Mutating a minibinder against a Shewanella TraR/DksA regulator

The target was a TraR/DksA family transcriptional regulator from Shewanella.

Target sequence: MAINTSAELSDEQLAFLQKLLNDELRKVNGNIDQLEAQTEATSKCSHLDAVDLASQIAAQRAAHSVLESQRQQLSEIERAMARLKVGTYGLCEQTGEPIGFERLAVLPWARHTVT

Starting binder: PNAAVELFLQRAQFRLEKIRELVDQGFPPDTIEAFVREVLRHLGEEFEQLLEVLRAEAAAARRRRRRRRR

In silico complex, binder last:
């Protein structure tokens, strides 16, 4: 697949960003695996009294909130990887203008310019 | 351990370590400066989100302490 250079990214910048997306994918998948294991183990506890149960419910809701945010991040990473393959990576989805290397290096799944 | 705090610290460390990688790979100083400015802006946004979580947890802890003392 040819990579579209209209995003004003050099070959070196694209290589850096592709490695960064792979690193983020690995970290997010690891976080999801750990959080899923933690929430499964907690849900099988059957001998808690009422005070411990209330505390465990609050902790489980917090862990599910983080898990949900990590799953959303995973979806954004996968979308960005698909754009690398088709040559639209680095272009603002709203305006078609370049997002910029510096913003992409911080947030490689960014879909829009800074506003 | 607080999951929101651990995630914030993990992401901050990851982004700050990218400064070293850009220097090691020989990126121009102007590019590195722009990247650092963007890192700091993004970390500020993530920190404010973390503060909202911590404030909510502190309020909940005060309610639990009142119930336990009765």
């Amino acid at each position: 697949m040819a990579i579209n250079t209209s995003a004003e990214l050099s070959d070196e910048q694209l290589a850096f960003l592709q490695k960064l997306l792979n690193d983020e994918l690995r970290k997010v998948n690891g976080n999801i695996d750990q959080l899923e294991a933690q929430t499964e183990a907690t849900s099988k506890c059957s001998h808690l009294d009422a005070v411990d149960l209330a505390s465990q419910i609050a902790a489980q809701r917090a862990a599910h909130s983080v898990l949900e945010s990590q799953r959303q991040q995973l979806s954004e990473i996968e979308r960005a990887m698909a754009r690398l393959k088709v040559g639209t990576y680095g272009l603002c989805e709203q305006t078609g203008e370049p997002i910029g290397f510096e913003r992409l290096a911080v947030l490689p799944w960014a879909r829009h310019t800074v506003t | 351990p607080n999951a929101a705090v651990e995630l914030f610290l993990q992401r901050a460390q990851f982004r700050l370590e990218k400064i070293r990688e850009l220097v090691d790979q020989g990126f121009p100083p102007d590019t590195i400066e722009a990247f650092v400015r963007e890192v700091l802006r993004h970390l500020g946004e993530e920190f404010e989100q973390l503060l909202e979580v911590l404030r909510a947890e502190a309020a909940a802890a005060r309610r639990r302490r009142r119930r336990r003392r009765r």

Every structure and binding effect here was computed, not measured.

1. We began with A3P/A4Y, in the binder's first helix. A3 rested against target V66, which A4 only grazed. The variant's predicted affinity came out far ahead of the starting design's. P3 now met target A62, A63 and V66, while Y4 covered A62, S65 and V66 and hydrogen-bonded to S65. Fuller coverage of this largely nonpolar patch probably helped. Both mutations were kept in the reference, our best design so far.

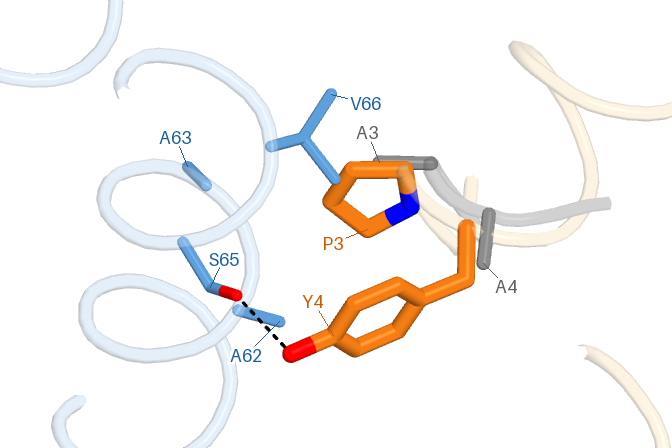
A3P/A4Y beside target A62, A63, S65 and V66, with old side chains gray, new ones orange and target residues blue. Throughout, dashed lines are the polar contacts of just the one model drawn; the text goes by what most predictions agree on, which may be fewer bonds.

2. Next came F14L/K18R, along the same helix. F14 lay against target L20, D23 and E24; K18 touched L20, paired with D23 and sat near the like-charged K19. This variant was expected to bind more tightly than the reference. L14 only brushed target E24, but R18 kept the L20 contact, formed a salt bridge with E24 and hydrogen-bonded to the backbone of A105 and V106. Arginine's several donors plausibly tied these two target segments together, though the mutations were not separated. Both were carried forward.

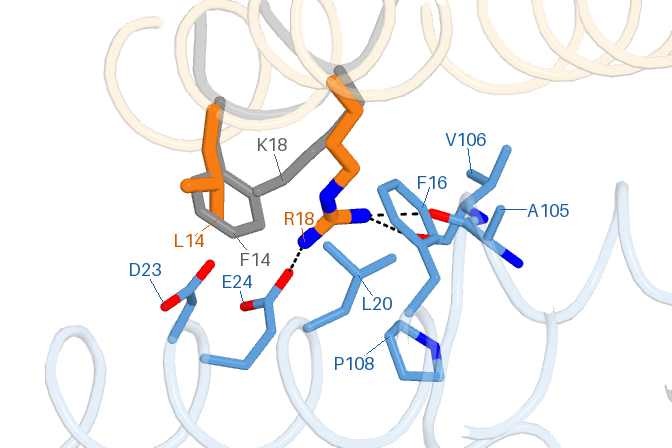
F14L/K18R near target L20, D23, E24, A105 and V106.

3. R18T/E57Q changed that arginine and a second-helix glutamate that grazed target A62. The binder's modelled hold loosened sharply. Q57 still only grazed A62, while T18 touched target F16 and L20 without the salt bridge or backbone bonds. Threonine was probably too short to span the site.

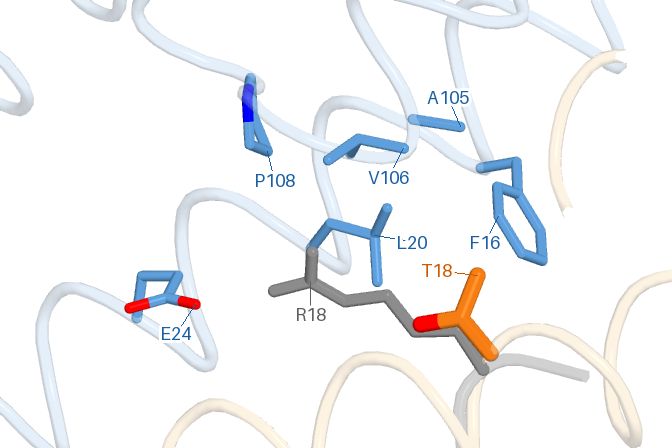
R18T among target F16, L20, E24, A105 and V106.

4. R18L/H42L replaced the bridging arginine and second-helix H42, which leaned on target V106 and L107. Predicted affinity fell far behind the reference's. The binder could not be placed reliably, leaving no contacts to interpret, although leucine's side chain could not have supplied arginine's polar bonds.

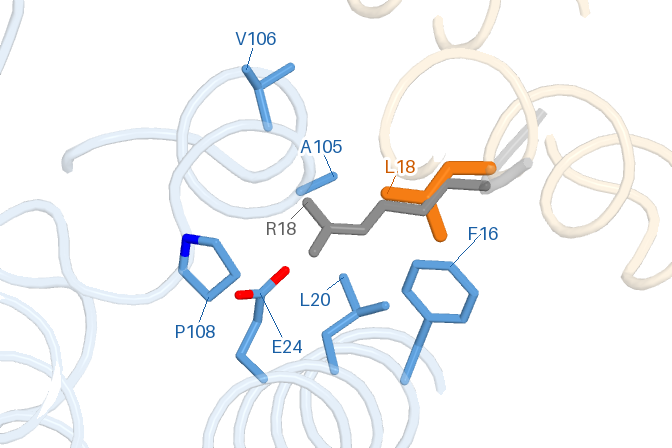
R18L with target L20, E24, A105 and V106.

5. R18T/A34R paired the threonine with a mutation of second-helix A34, which touched target E102. We would have expected much weaker binding than the reference's. R34 gained a salt bridge to E102, but T18 again lacked the links to target E24, A105 and V106, which apparently mattered more.

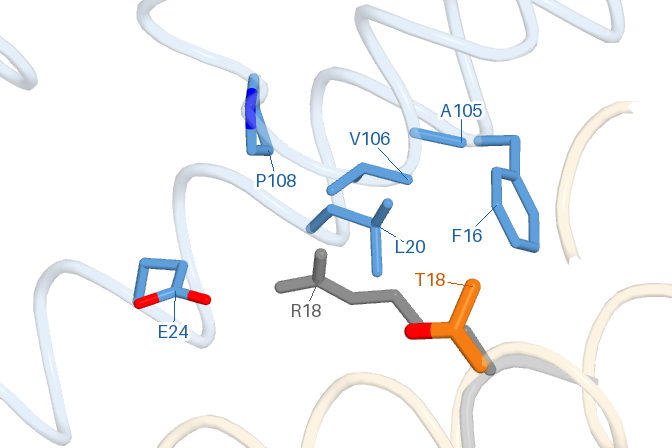
R18T beside target F16, L20, E24 and V106.

6. In F27K/F35R, two aromatic residues became positively charged. F27, in the binder's loop, contacted target E12, Q13, F16 and F101; F35, in the second helix, contacted A105 and V106. The predicted hold weakened greatly, and no trustworthy placement emerged. Putting charges against mostly hydrophobic surfaces was a plausible cause.

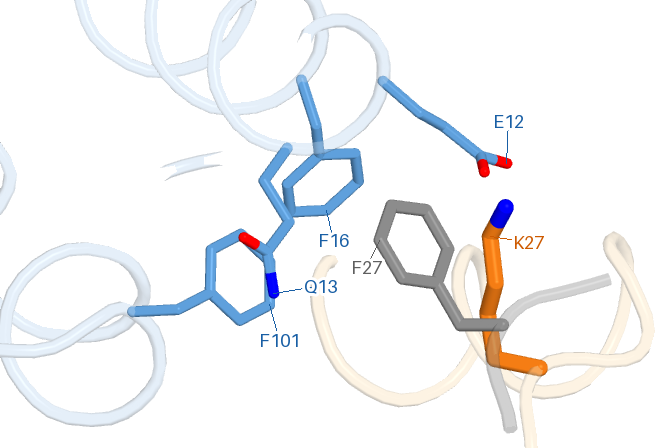
F27K, laid onto the earlier design's pose, near target E12, Q13, F16 and F101.

7. This round brought Q25L/V39A. Q25, late in the first helix, touched target F16, and V39, in the second, touched target V106. Computed affinity came out ahead of the reference's. L25 stayed against F16, while A39 scarcely reached V106, and binder F27 lost its F16 contact. Leucine may have suited the aromatic ring better than glutamine did, but neither mutation was tested alone. Both joined the reference.

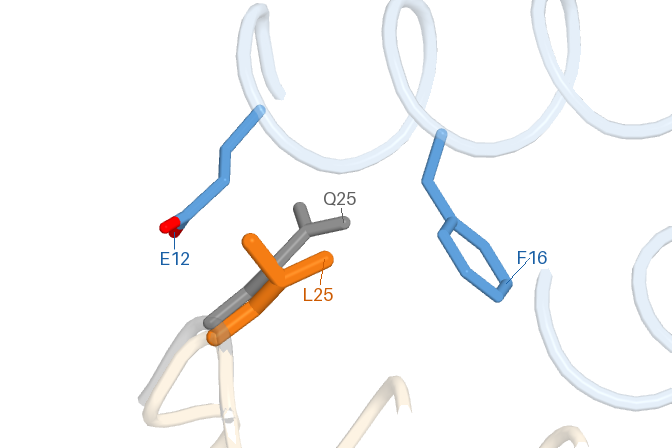
Q25L next to target E12 and F16.

8. P3V/H42Q altered the proline on target A62 and V66 and the histidine on V106 and L107. The variant was expected to bind far more weakly than the reference. The binder shifted: V3 met target Q34 and Q38, Q42 only skimmed L107, and Y4 lost its bond to S65. Either original residue might have helped seat the binder.

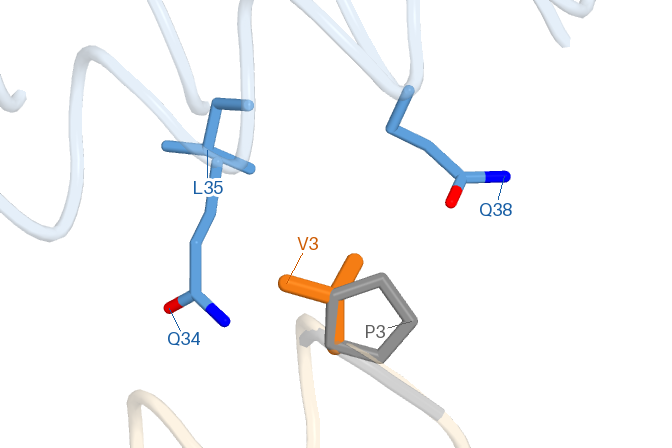
P3V near target Q34, L35 and Q38, with the old binder laid onto the new pose.

9. P1S/R64L took us toward the binder's two ends. P1 had no lasting contact, and second-helix R64 sat near the like-charged target R61. The modelled hold was essentially unchanged. S1 remained free and L64 met target A54, an exchange that seemed to matter little. Neither mutation was kept.

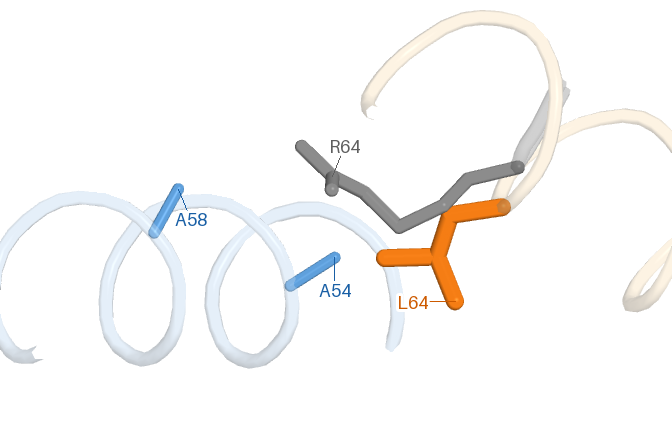
R64L beside target A54 and A58.

10. In L14T/R68P, the leucine had by now settled against target K27, while R68, in the binder's tail, had no steady partner. Predicted affinity came out about even, and the reference stood. P68 stayed free, and T14 hydrogen-bonded to K27, perhaps making up for the lost packing.

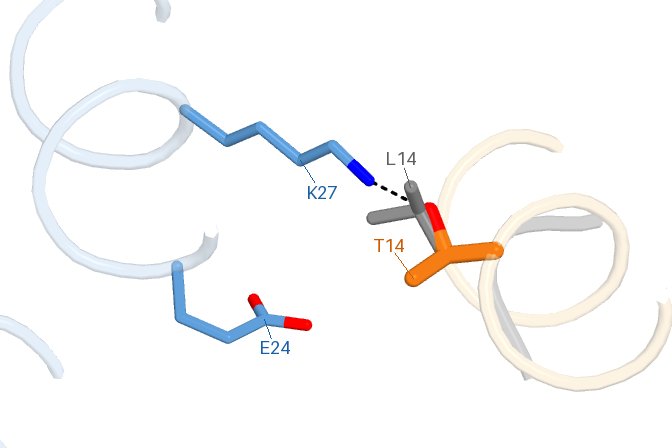
L14T beside target E24 and K27.

11. L14T/H42E repeated the mutation facing target K27 and replaced the histidine on V106 and L107. Binding was expected to be much weaker than the reference's. T14 again bonded to K27, but E42 made no stable contact and the binder moved. Since L14T had just been tolerated, H42E was the likelier cause, its charge poorly suited to two hydrophobic neighbours.

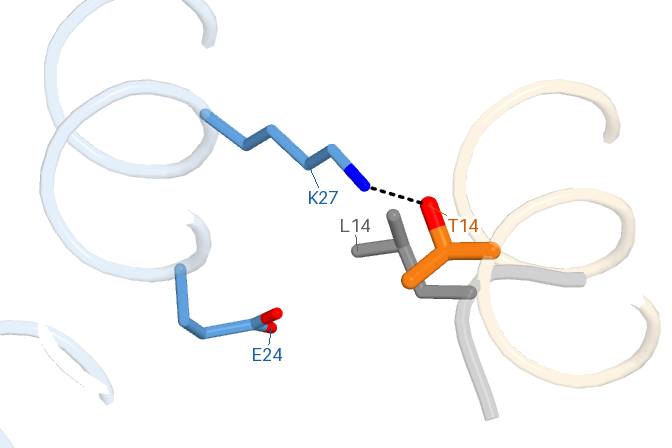
L14T with target E24 and K27.

12. E33R/R64L changed two second-helix residues, one without steady contacts and one near target R61. The predicted hold stayed about the same. R33 found no partner and L64 again touched target A54, suggesting that neither position contributed much. The reference was retained.

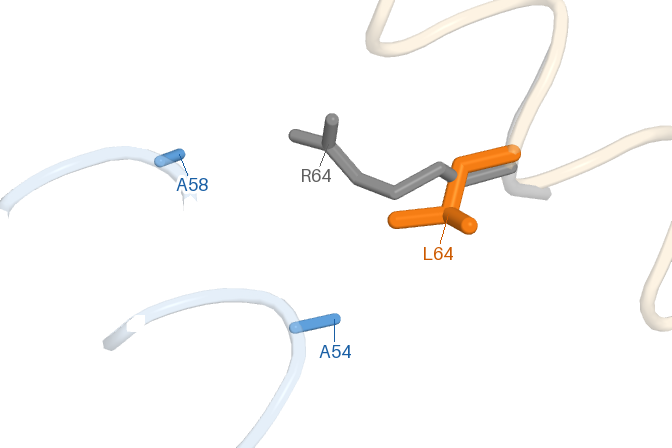
R64L near target A54 and A58.

13. R18T/R64L removed both the arginine linking target E24 to A105 and V106 and the one near target R61. Computed affinity came out behind the reference's. T18 touched only target F16, and L64 met A54. With R64L tolerated earlier, the lost R18 bonds were the probable cost.

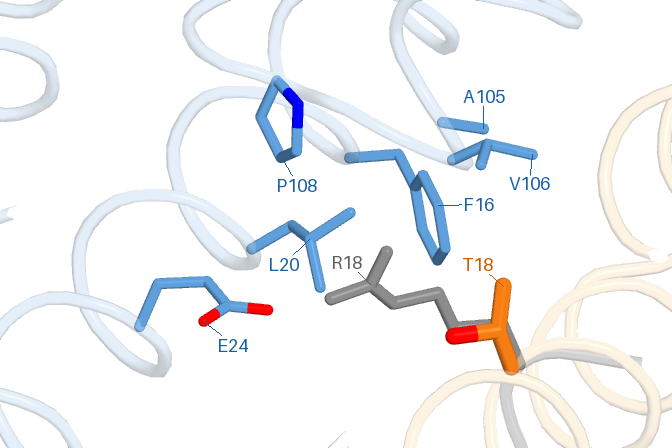
R18T near target F16, L20, E24 and A105.

14. A34R/R64L revisited the alanine on target E102 and the arginine near R61. We would have expected binding about as tight as the reference's, so neither mutation was adopted. R34 formed its salt bridge with E102, and L64 met target A54. The charge pair may have barely repaid the cost of shedding water.

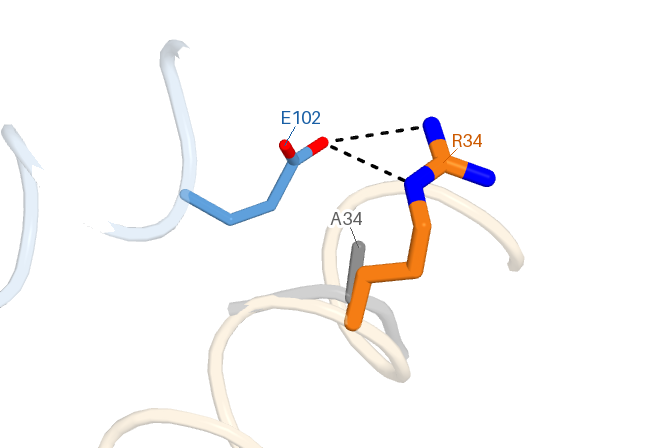
A34R beside target E102.

15. A12V/R18T combined a first-helix position lacking steady contacts with the arginine bonded to target E24, A105 and V106. The modelled hold slackened markedly. V12 found no partner, T18 reached only target F16, and binder R15 stopped packing against V106. Once more, the evidence pointed to the missing arginine.

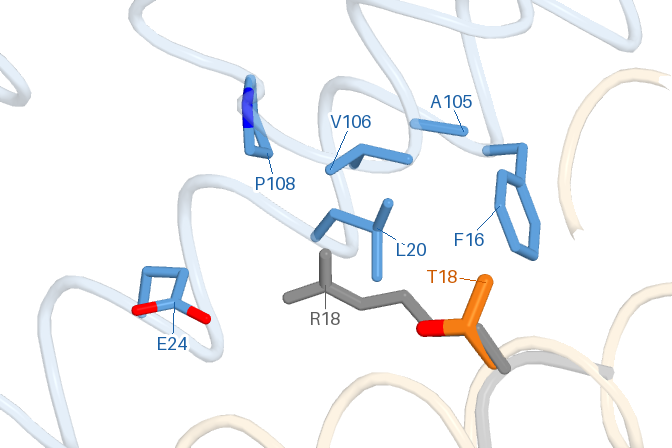
R18T with target F16, E24, A105 and V106.

16. In L7W/R41L, first-helix L7 had rested on target Q70, while second-helix R41 touched V114 near the like-charged R103. Predicted affinity trailed the reference's by a wide margin. W7 reached target N31, V66 and Q70, but L41 lost contact, and the binder shifted, taking P3 and Y4 off A62. Tryptophan's bulk may have displaced the helix, though R41L could also have contributed.

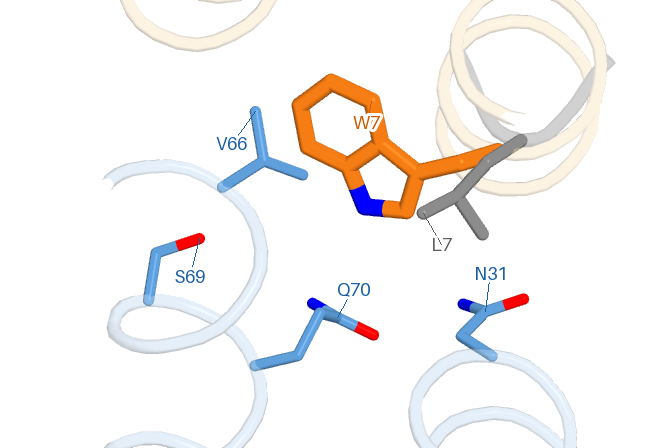
L7W near target N31, V66, S69 and Q70, with the old binder laid onto the new pose.

17. L7D/E57R changed the leucine on target Q70 and the glutamate grazing A62. The variant was expected to bind more weakly than the reference. Neither new residue held a contact, and binder Q10 lost its hydrogen bond to target N31. A short, charged aspartate probably could not replace leucine's packing.

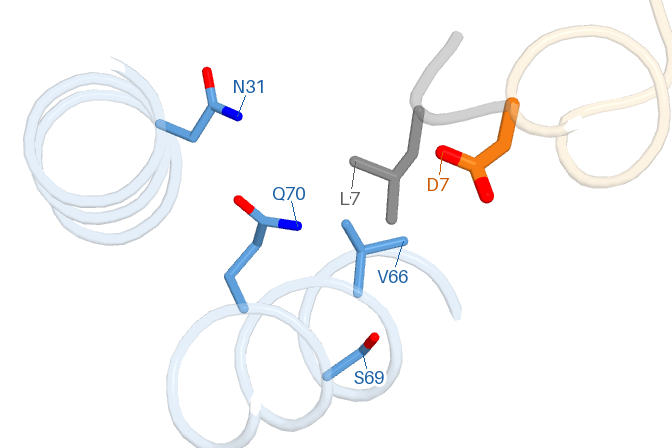
L7D among target N31, V66, S69 and Q70.

18. L14I/E21G lay in the first helix. L14 touched target K27; E21 touched F16 and formed a salt bridge with K19, despite the nearby D23. The predicted hold loosened greatly. I14 still met K27, but G21 contacted nothing steadily and the binder shifted. Glycine seemed the likelier cause, removing a charge pair and perhaps weakening the helix.

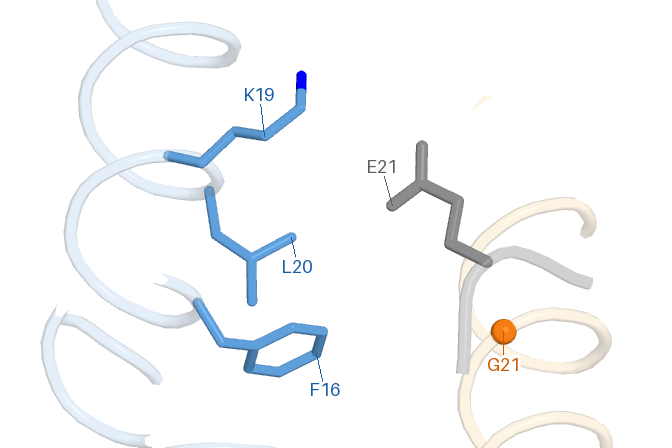
E21G beside target F16, K19 and L20.

19. Y4K/L7S replaced the tyrosine on target A62, S65 and V66 and the leucine on Q70. Computed affinity came out behind the reference's. Neither K4 nor S7 kept a contact, and binder P3 left A62 and V66. Losing both packing side chains probably released this end of the helix.

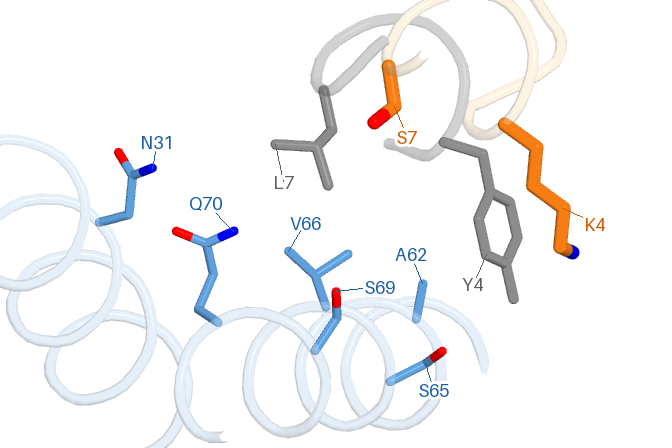
Y4K/L7S near target A62, S65, V66 and Q70.

The best design overall was the reference from round 7, carrying A3P/A4Y/F14L/K18R/Q25L/V39A. Its interface was modelled with confidence, and it was predicted to bind far better than the start.

Final binder: PNPYVELFLQRAQLRLERIRELVDLGFPPDTIEAFVREALRHLGEEFEQLLEVLRAEAAAARRRRRRRRR

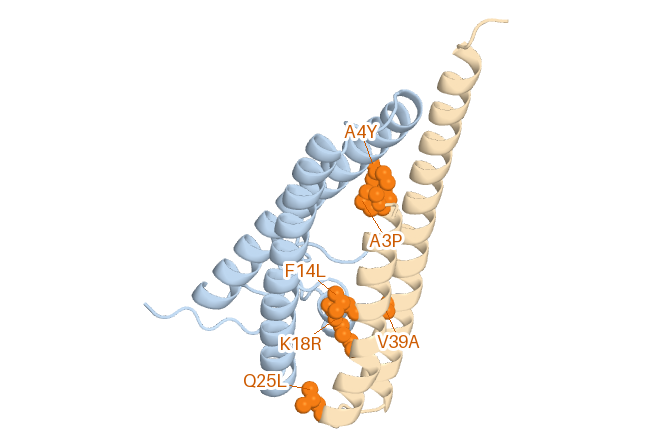
The final complex, with the target pale blue, the binder pale orange and side chains that differed from the start as orange spheres.

So what did this target want? The predictions most consistently favored arginine at binder position 18, joining target E24 to the backbone of A105 and V106. They also favored P3 and Y4 on the target's A62 to V66 patch, leucine at 7 against Q70, glutamate at 21 beside K19, and histidine at 42 against V106 and L107. Hydrophobic binder residues L22, L25, F27 and F35 covered target F16, F101, A105 and V106. Because mutations came in pairs, these individual preferences remained inferences.

The predictions tolerated threonine at binder position 14 and the mutations tried at 1, 33, 34, 64 and 68, without rewarding them. They disfavored variants that shortened R18, replaced H42, put glycine at 21, charged the aromatic positions 4, 27 and 35, or made position 7 bulky or polar.